# Nanobody substitutions against an actinomycete HNH protein

The surface covered by this nanobody consisted of the end of a helix, a loop near the N-terminus and a second loop from further along the chain. It offered mostly nonpolar side chains, together with an aspartate and exposed backbone. The target was an HNH endonuclease signature motif containing protein from Actinomycetes. Every structure and binding outcome described here was computed, and none was measured.

Target: MVGPCWTWTGYRDRDGYGRFSVQGRTYMAHRYAYSQLVGQIPPGLVLDHLCRNPGCVNPDHLEPVTPAENTRRSEPAKRTHCIRGHEFTPANTYFRTPASDGVRQCRACNSDAVARYKARKKEPQAA

Starting nanobody: QVQLQESGGGLVQPGGSLRLSCAASGFTFSIAAMRWYRQAPGEEREFVAFISGSGSKTNYADSVKGRFTISRDNGKNTLYLQMNSLKPEDTAVYFCVAIDPRLNPSWGQGTQVTVSS

Numbering is sequential along each chain and follows no antibody scheme. In the starting model, binder Arg35, Phe50, Lys57, Asn59 and Ile99 met the target helix at Tyr34, Gln36, Leu37 and Val38. The binder's CDR2 turn hydrogen-bonded to target Asp60, while CDR1 reached target Pro4 and CDR3 covered target Trp6. A script chose the substitutions, applying each trial to the best design so far, called the reference.

## Trial 1: I99L

With I99L, predicted affinity fell sharply. Binder Ile99 in CDR3 had rested against target Leu37, and the leucine variant could not be placed reliably. The two side chains are equal in size but branch differently, which suggested that shape mattered here.

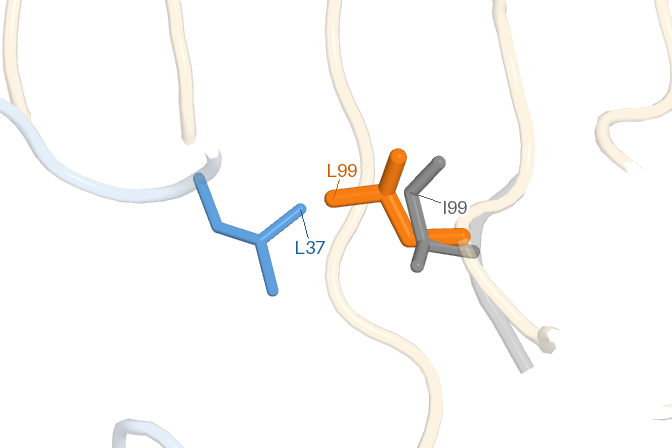
I99L beside target Leu37, overlaid on the reference pose, with the old side chain gray, the new one orange and the target blue. Here and below, any dashes link polar atoms that lie close in one sampled model; the text goes by what most predictions agree on, which may be fewer bonds.

## Trial 2: F50P and I99K

F50P with I99K was likely a major setback. Binder Phe50 had covered target Leu37, Val38 and Pro59, with binder Ile99 also against Leu37. No dependable complex emerged. Losing the aromatic ring or bringing a charge to this nonpolar patch could each have been responsible.

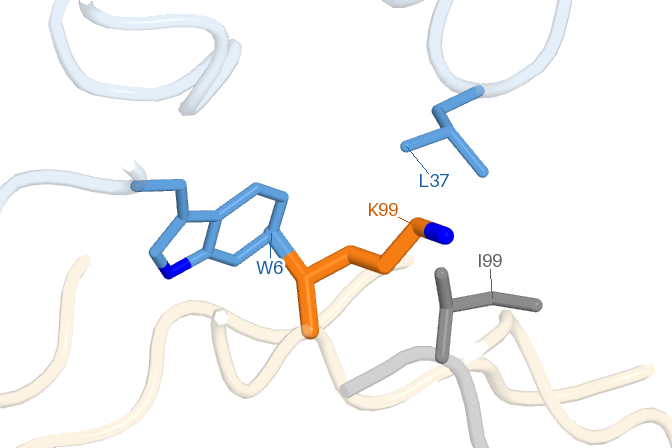
I99K with target Trp6 and Leu37.

## Trial 3: S54R

Against the reference, S54R was predicted to bind worse. Binder Ser54 had touched target Val2 and hydrogen-bonded to target Asp60 through its backbone and hydroxyl. Arginine can pair with aspartate, but the variant's placement was uncertain, so a short hydroxyl probably suited this turn better.

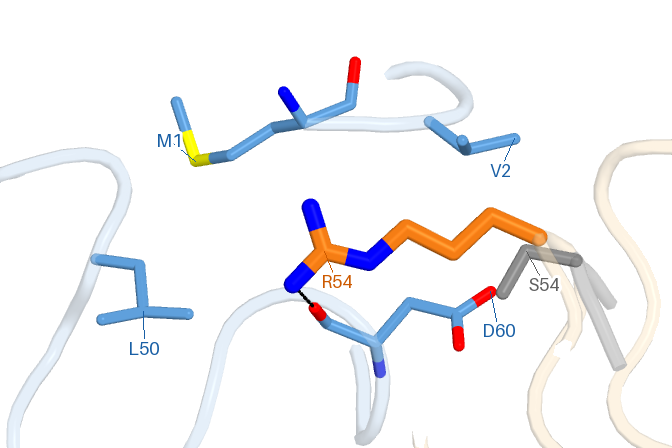
S54R with target Met1, Val2, Leu50 and Asp60.

## Trial 4: F50L and L103K

With F50L and L103K, modelled affinity dropped steeply. Binder Phe50 had lain across the helix end, and binder Leu103 against target Trp6 and Val57. The variant had no trustworthy pose. A smaller side chain at one nonpolar contact and a charge at the other were both plausible causes.

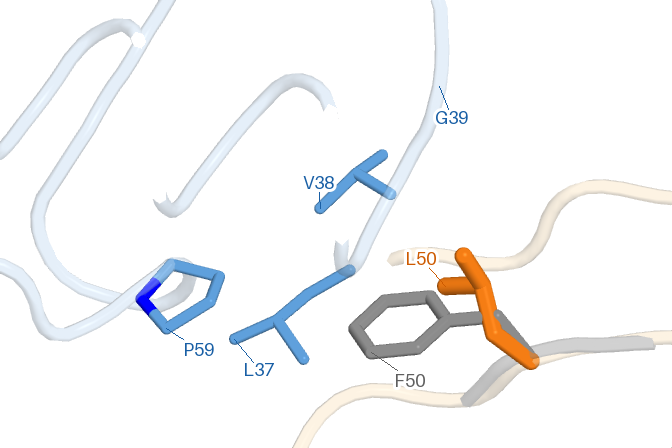
F50L on the reference pose, with target Leu37, Val38, Gly39 and Pro59.

## Trial 5: S52H and P101W

S52H with P101W was likely a large step backward. Binder Ser52 had hydrogen-bonded to target Asp60, and binder Pro101 had leaned on target Trp6. No clear binding mode remained. Both replacements were bulkier, and either might have crowded its partner.

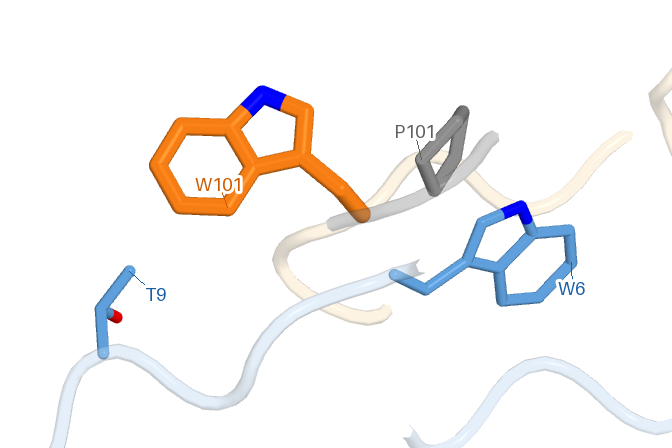
P101W on the reference pose, with target Trp6 and Thr9.

## Trial 6: L103F

L103F came out worse than the reference in the prediction. Binder Leu103 had sat against target Trp6 and Val57, whereas the phenylalanine variant's contacts could not be assigned with confidence. The site remained hydrophobic, so the rigid, wider ring may have been the difficulty.

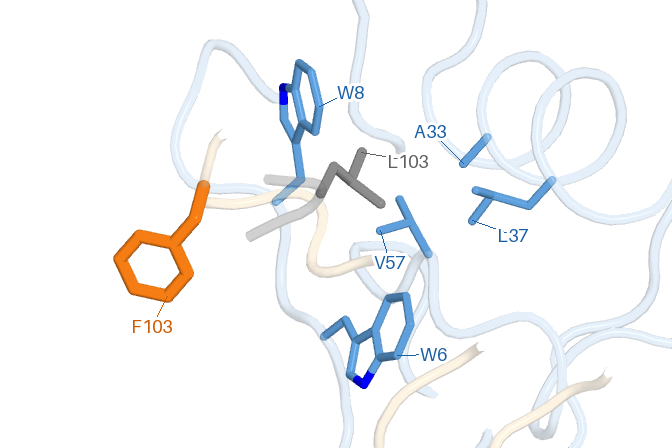
L103F on the reference pose, with target Trp6, Trp8, Ala33, Leu37 and Val57.

## Trial 7: P101L

With P101L, computed affinity fell a long way. Binder Pro101 had contacted target Trp6, and the variant lacked a credible pose. Proline fits well against aromatic rings and restricts its own backbone, and leucine may have failed to supply either property.

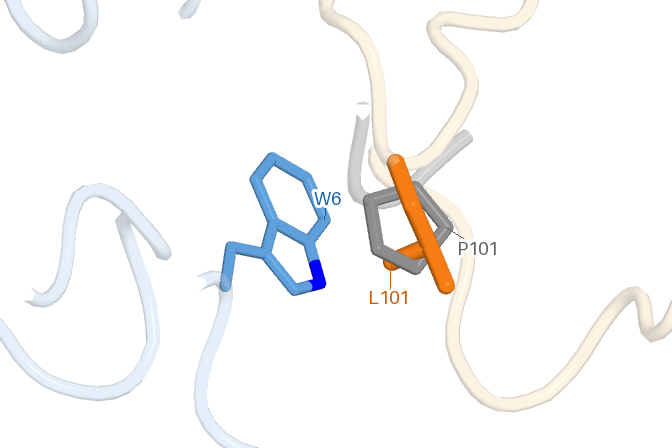
P101L with target Trp6.

## Trial 8: I31D

I31D was likely an improvement, and it was carried forward in the new reference. Binder residue 31 in CDR1 lay against target Pro4 both before and after, so the contacts did not explain the gain. A small charged side chain may have been better suited to a partly solvated position.

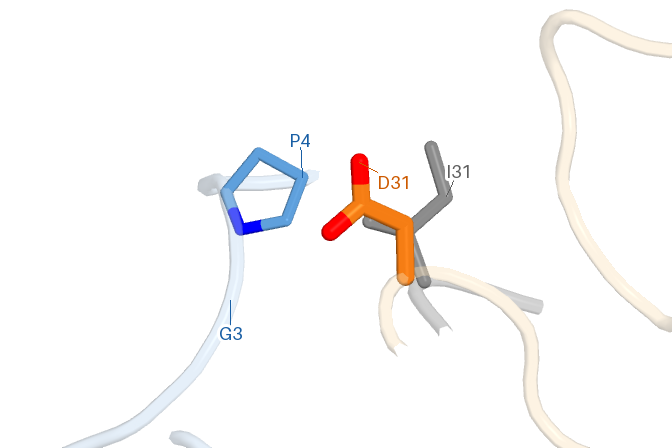
I31D with target Gly3 and Pro4.

## Trial 9: N59L and I99V

N59L with I99V was predicted to bind far worse than the reference. Binder Asn59 had touched target Val38 and hydrogen-bonded to its backbone, while binder Ile99 had met target Leu37. The variant could not be positioned convincingly. Leucine's side chain cannot form that bond, and valine has less reach than isoleucine, so either could have contributed.

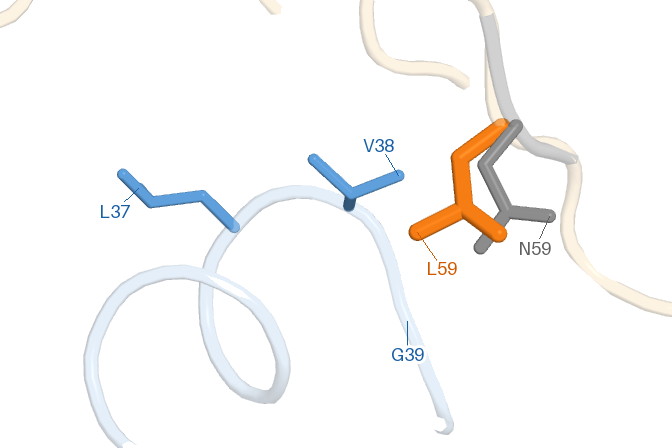
N59L on the reference pose, with target Leu37, Val38 and Gly39.

## Trial 10: K57L and P101D

With K57L and P101D, expected affinity declined greatly. Binder Lys57 had lain along target Tyr34 and Pro59 and hydrogen-bonded to the backbone of Pro59 and Leu62. No reliable arrangement was found. The pair removed the lysine's amine and put a charge in place of the proline at target Trp6, and their effects could not be separated.

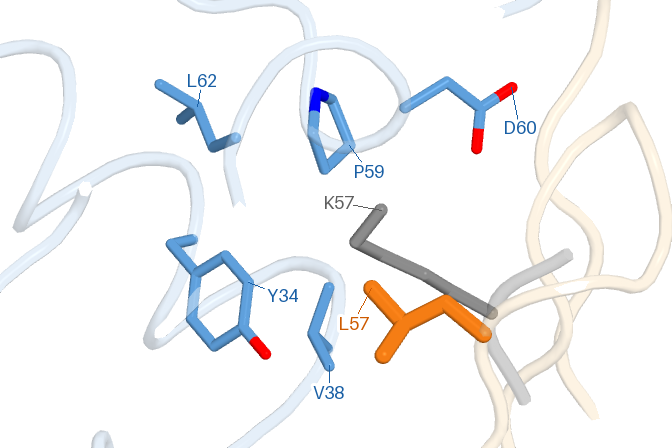
K57L with target Tyr34, Val38, Pro59, Asp60 and Leu62.

## Trial 11: K57I and P101Q

K57I with P101Q was likely a setback. Binder Ile57 contacted target Val38 and Pro59 but lacked the lysine's contact with Tyr34 and its backbone hydrogen bonds. Binder Gln101 still met target Trp6. The missing bonds offered one explanation, although losing the proline could also have mattered.

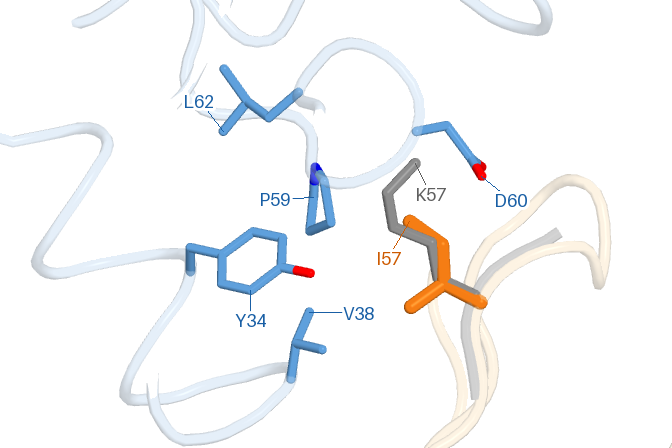
K57I with target Tyr34, Val38, Pro59, Asp60 and Leu62.

## Trial 12: L103M and P105E

L103M with P105E was computed to bind better than the reference, and both were kept alongside I31D. In the outgoing reference, unlike the starting model, binder Leu103 had made no consistent target contact. Met103 reached target Trp6, binder Ala33 also came against it, and binder Ile99 moved to it from target Leu37.

Binder residue 105 had no lasting contact as proline or glutamate. Fuller packing around target Trp6 plausibly explained the gain, but it could have come from the flexible methionine, from freeing the backbone at 105, or from both.

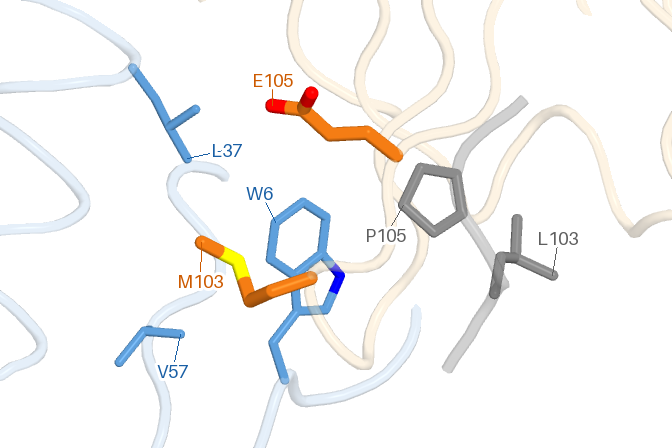
L103M and P105E with target Trp6, Leu37 and Val57, the old binder overlaid on the new pose.

## Trial 13: S54D and K57R

With S54D and K57R, predicted affinity fell heavily. Binder Ser54 had bonded to target Asp60, and binder Lys57 had fitted against target Tyr34, Val38 and Pro59 while bonding to nearby backbone. The new complex was too uncertain to interpret. Binder Asp54 may have repelled target Asp60, or arginine's broad tip may have fitted poorly despite preserving the charge.

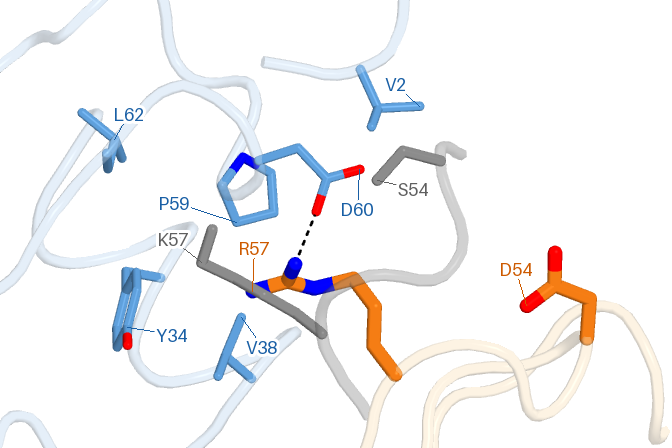
K57R and S54D with target Val2, Tyr34, Val38, Pro59, Asp60 and Leu62.

## Trial 14: T58L and D100F

T58L with D100F was likely a step forward, and both entered the reference. Before and after, binder residue 58 only grazed target Val38, and binder residue 100 only brushed target Trp6. The contacts therefore left the gain unexplained. An indirect effect on loop conformation was possible, but neither substitution was tested alone.

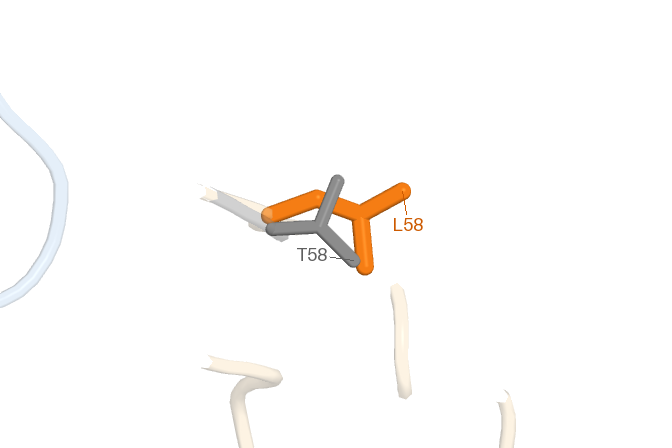
T58L, with no target residue near enough to be drawn.

## Trial 15: D31M

Compared with the reference, D31M was modelled as binding far worse. Binder Met31 kept the contact with target Pro4, and binder Ile99 and Met103 even gained contact with target Leu37, so packing did not account for the loss. Aspartate had now outperformed both isoleucine and methionine, suggesting a preference for charge or polarity here.

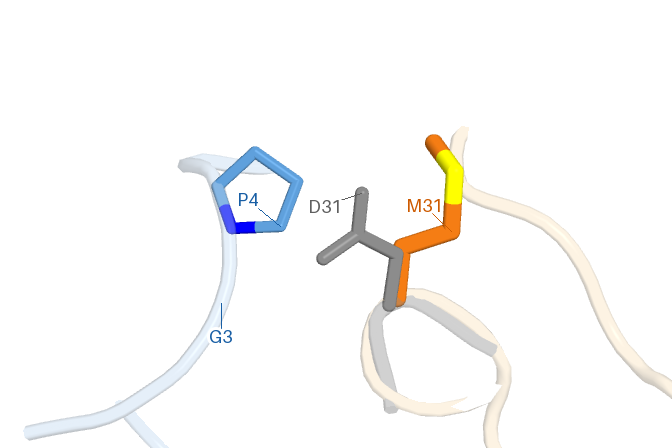
D31M with target Gly3 and Pro4.

## Trial 16: P101F

With P101F, predicted affinity fell. Binder Phe101 lay against target Trp6 as the proline had, so no lost partner explained it. Every variant replacing Pro101 had fared worse, alone or paired, which was consistent with a need for its compact ring or backbone constraint.

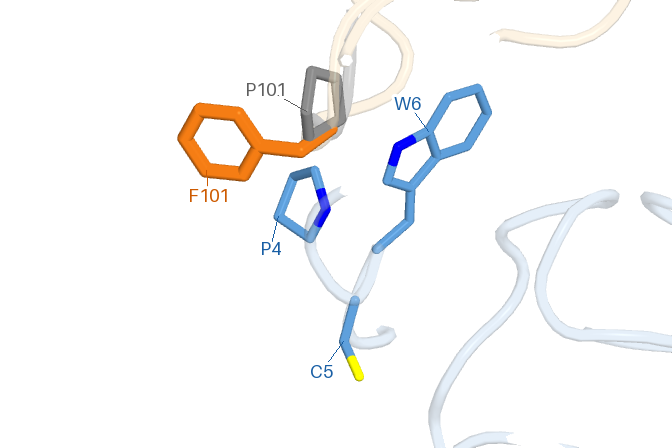
P101F with target Pro4, Cys5 and Trp6.

## The resulting design: I31D, T58L, D100F, L103M and P105E

The best design overall came from trial 14. It was predicted to bind far better than the starting nanobody, with moderate confidence in the modelled interface.

Final nanobody: QVQLQESGGGLVQPGGSLRLSCAASGFTFSDAAMRWYRQAPGEEREFVAFISGSGSKLNYADSVKGRFTISRDNGKNTLYLQMNSLKPEDTAVYFCVAIFPRMNESWGQGTQVTVSS

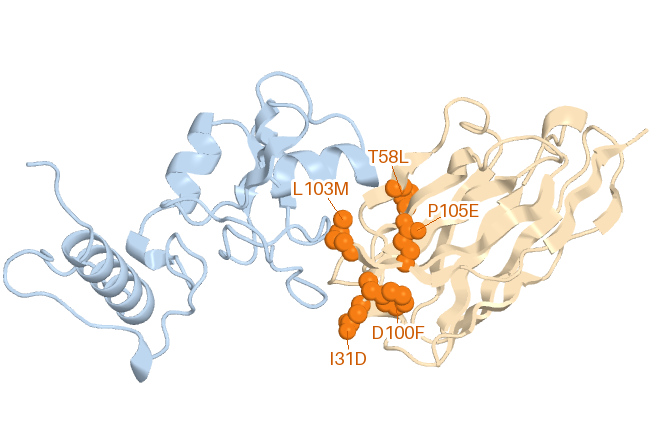
The whole final complex, with the target pale blue, the binder pale orange and side chains that differ from the start as orange spheres.

## What the predictions favored against this target

The predictions favored small hydrogen-bond donors around target Asp60, supplied by binder Ser52, Ser54, Ser56 and the backbone of Gly53. Around the helix end, they favored keeping aromatic binder Phe50 against target Leu37 and Val38, with binder Arg35, Lys57 and Asn59 bonding to target backbone. Of these positions, only 54 was substituted alone, so the evidence for the others came from paired substitutions or contacts only.

At target Trp6, the favored arrangement was a nonpolar cluster of binder Ala33, Ile99, Pro101 and Met103. Beside target Pro4, aspartate was preferred at binder position 31. Binder Leu58, Phe100 and Glu105 arrived in favorable pairs but made little or no target contact.

The predictions argued against bulk or charge in the binder's serine turn, lysine at its nonpolar contacts, hydrophobic residues at 31 and replacement of Pro101. Even I99L and L103F lowered predicted affinity, suggesting that this surface needed side chains of a particular shape as well as nonpolar character.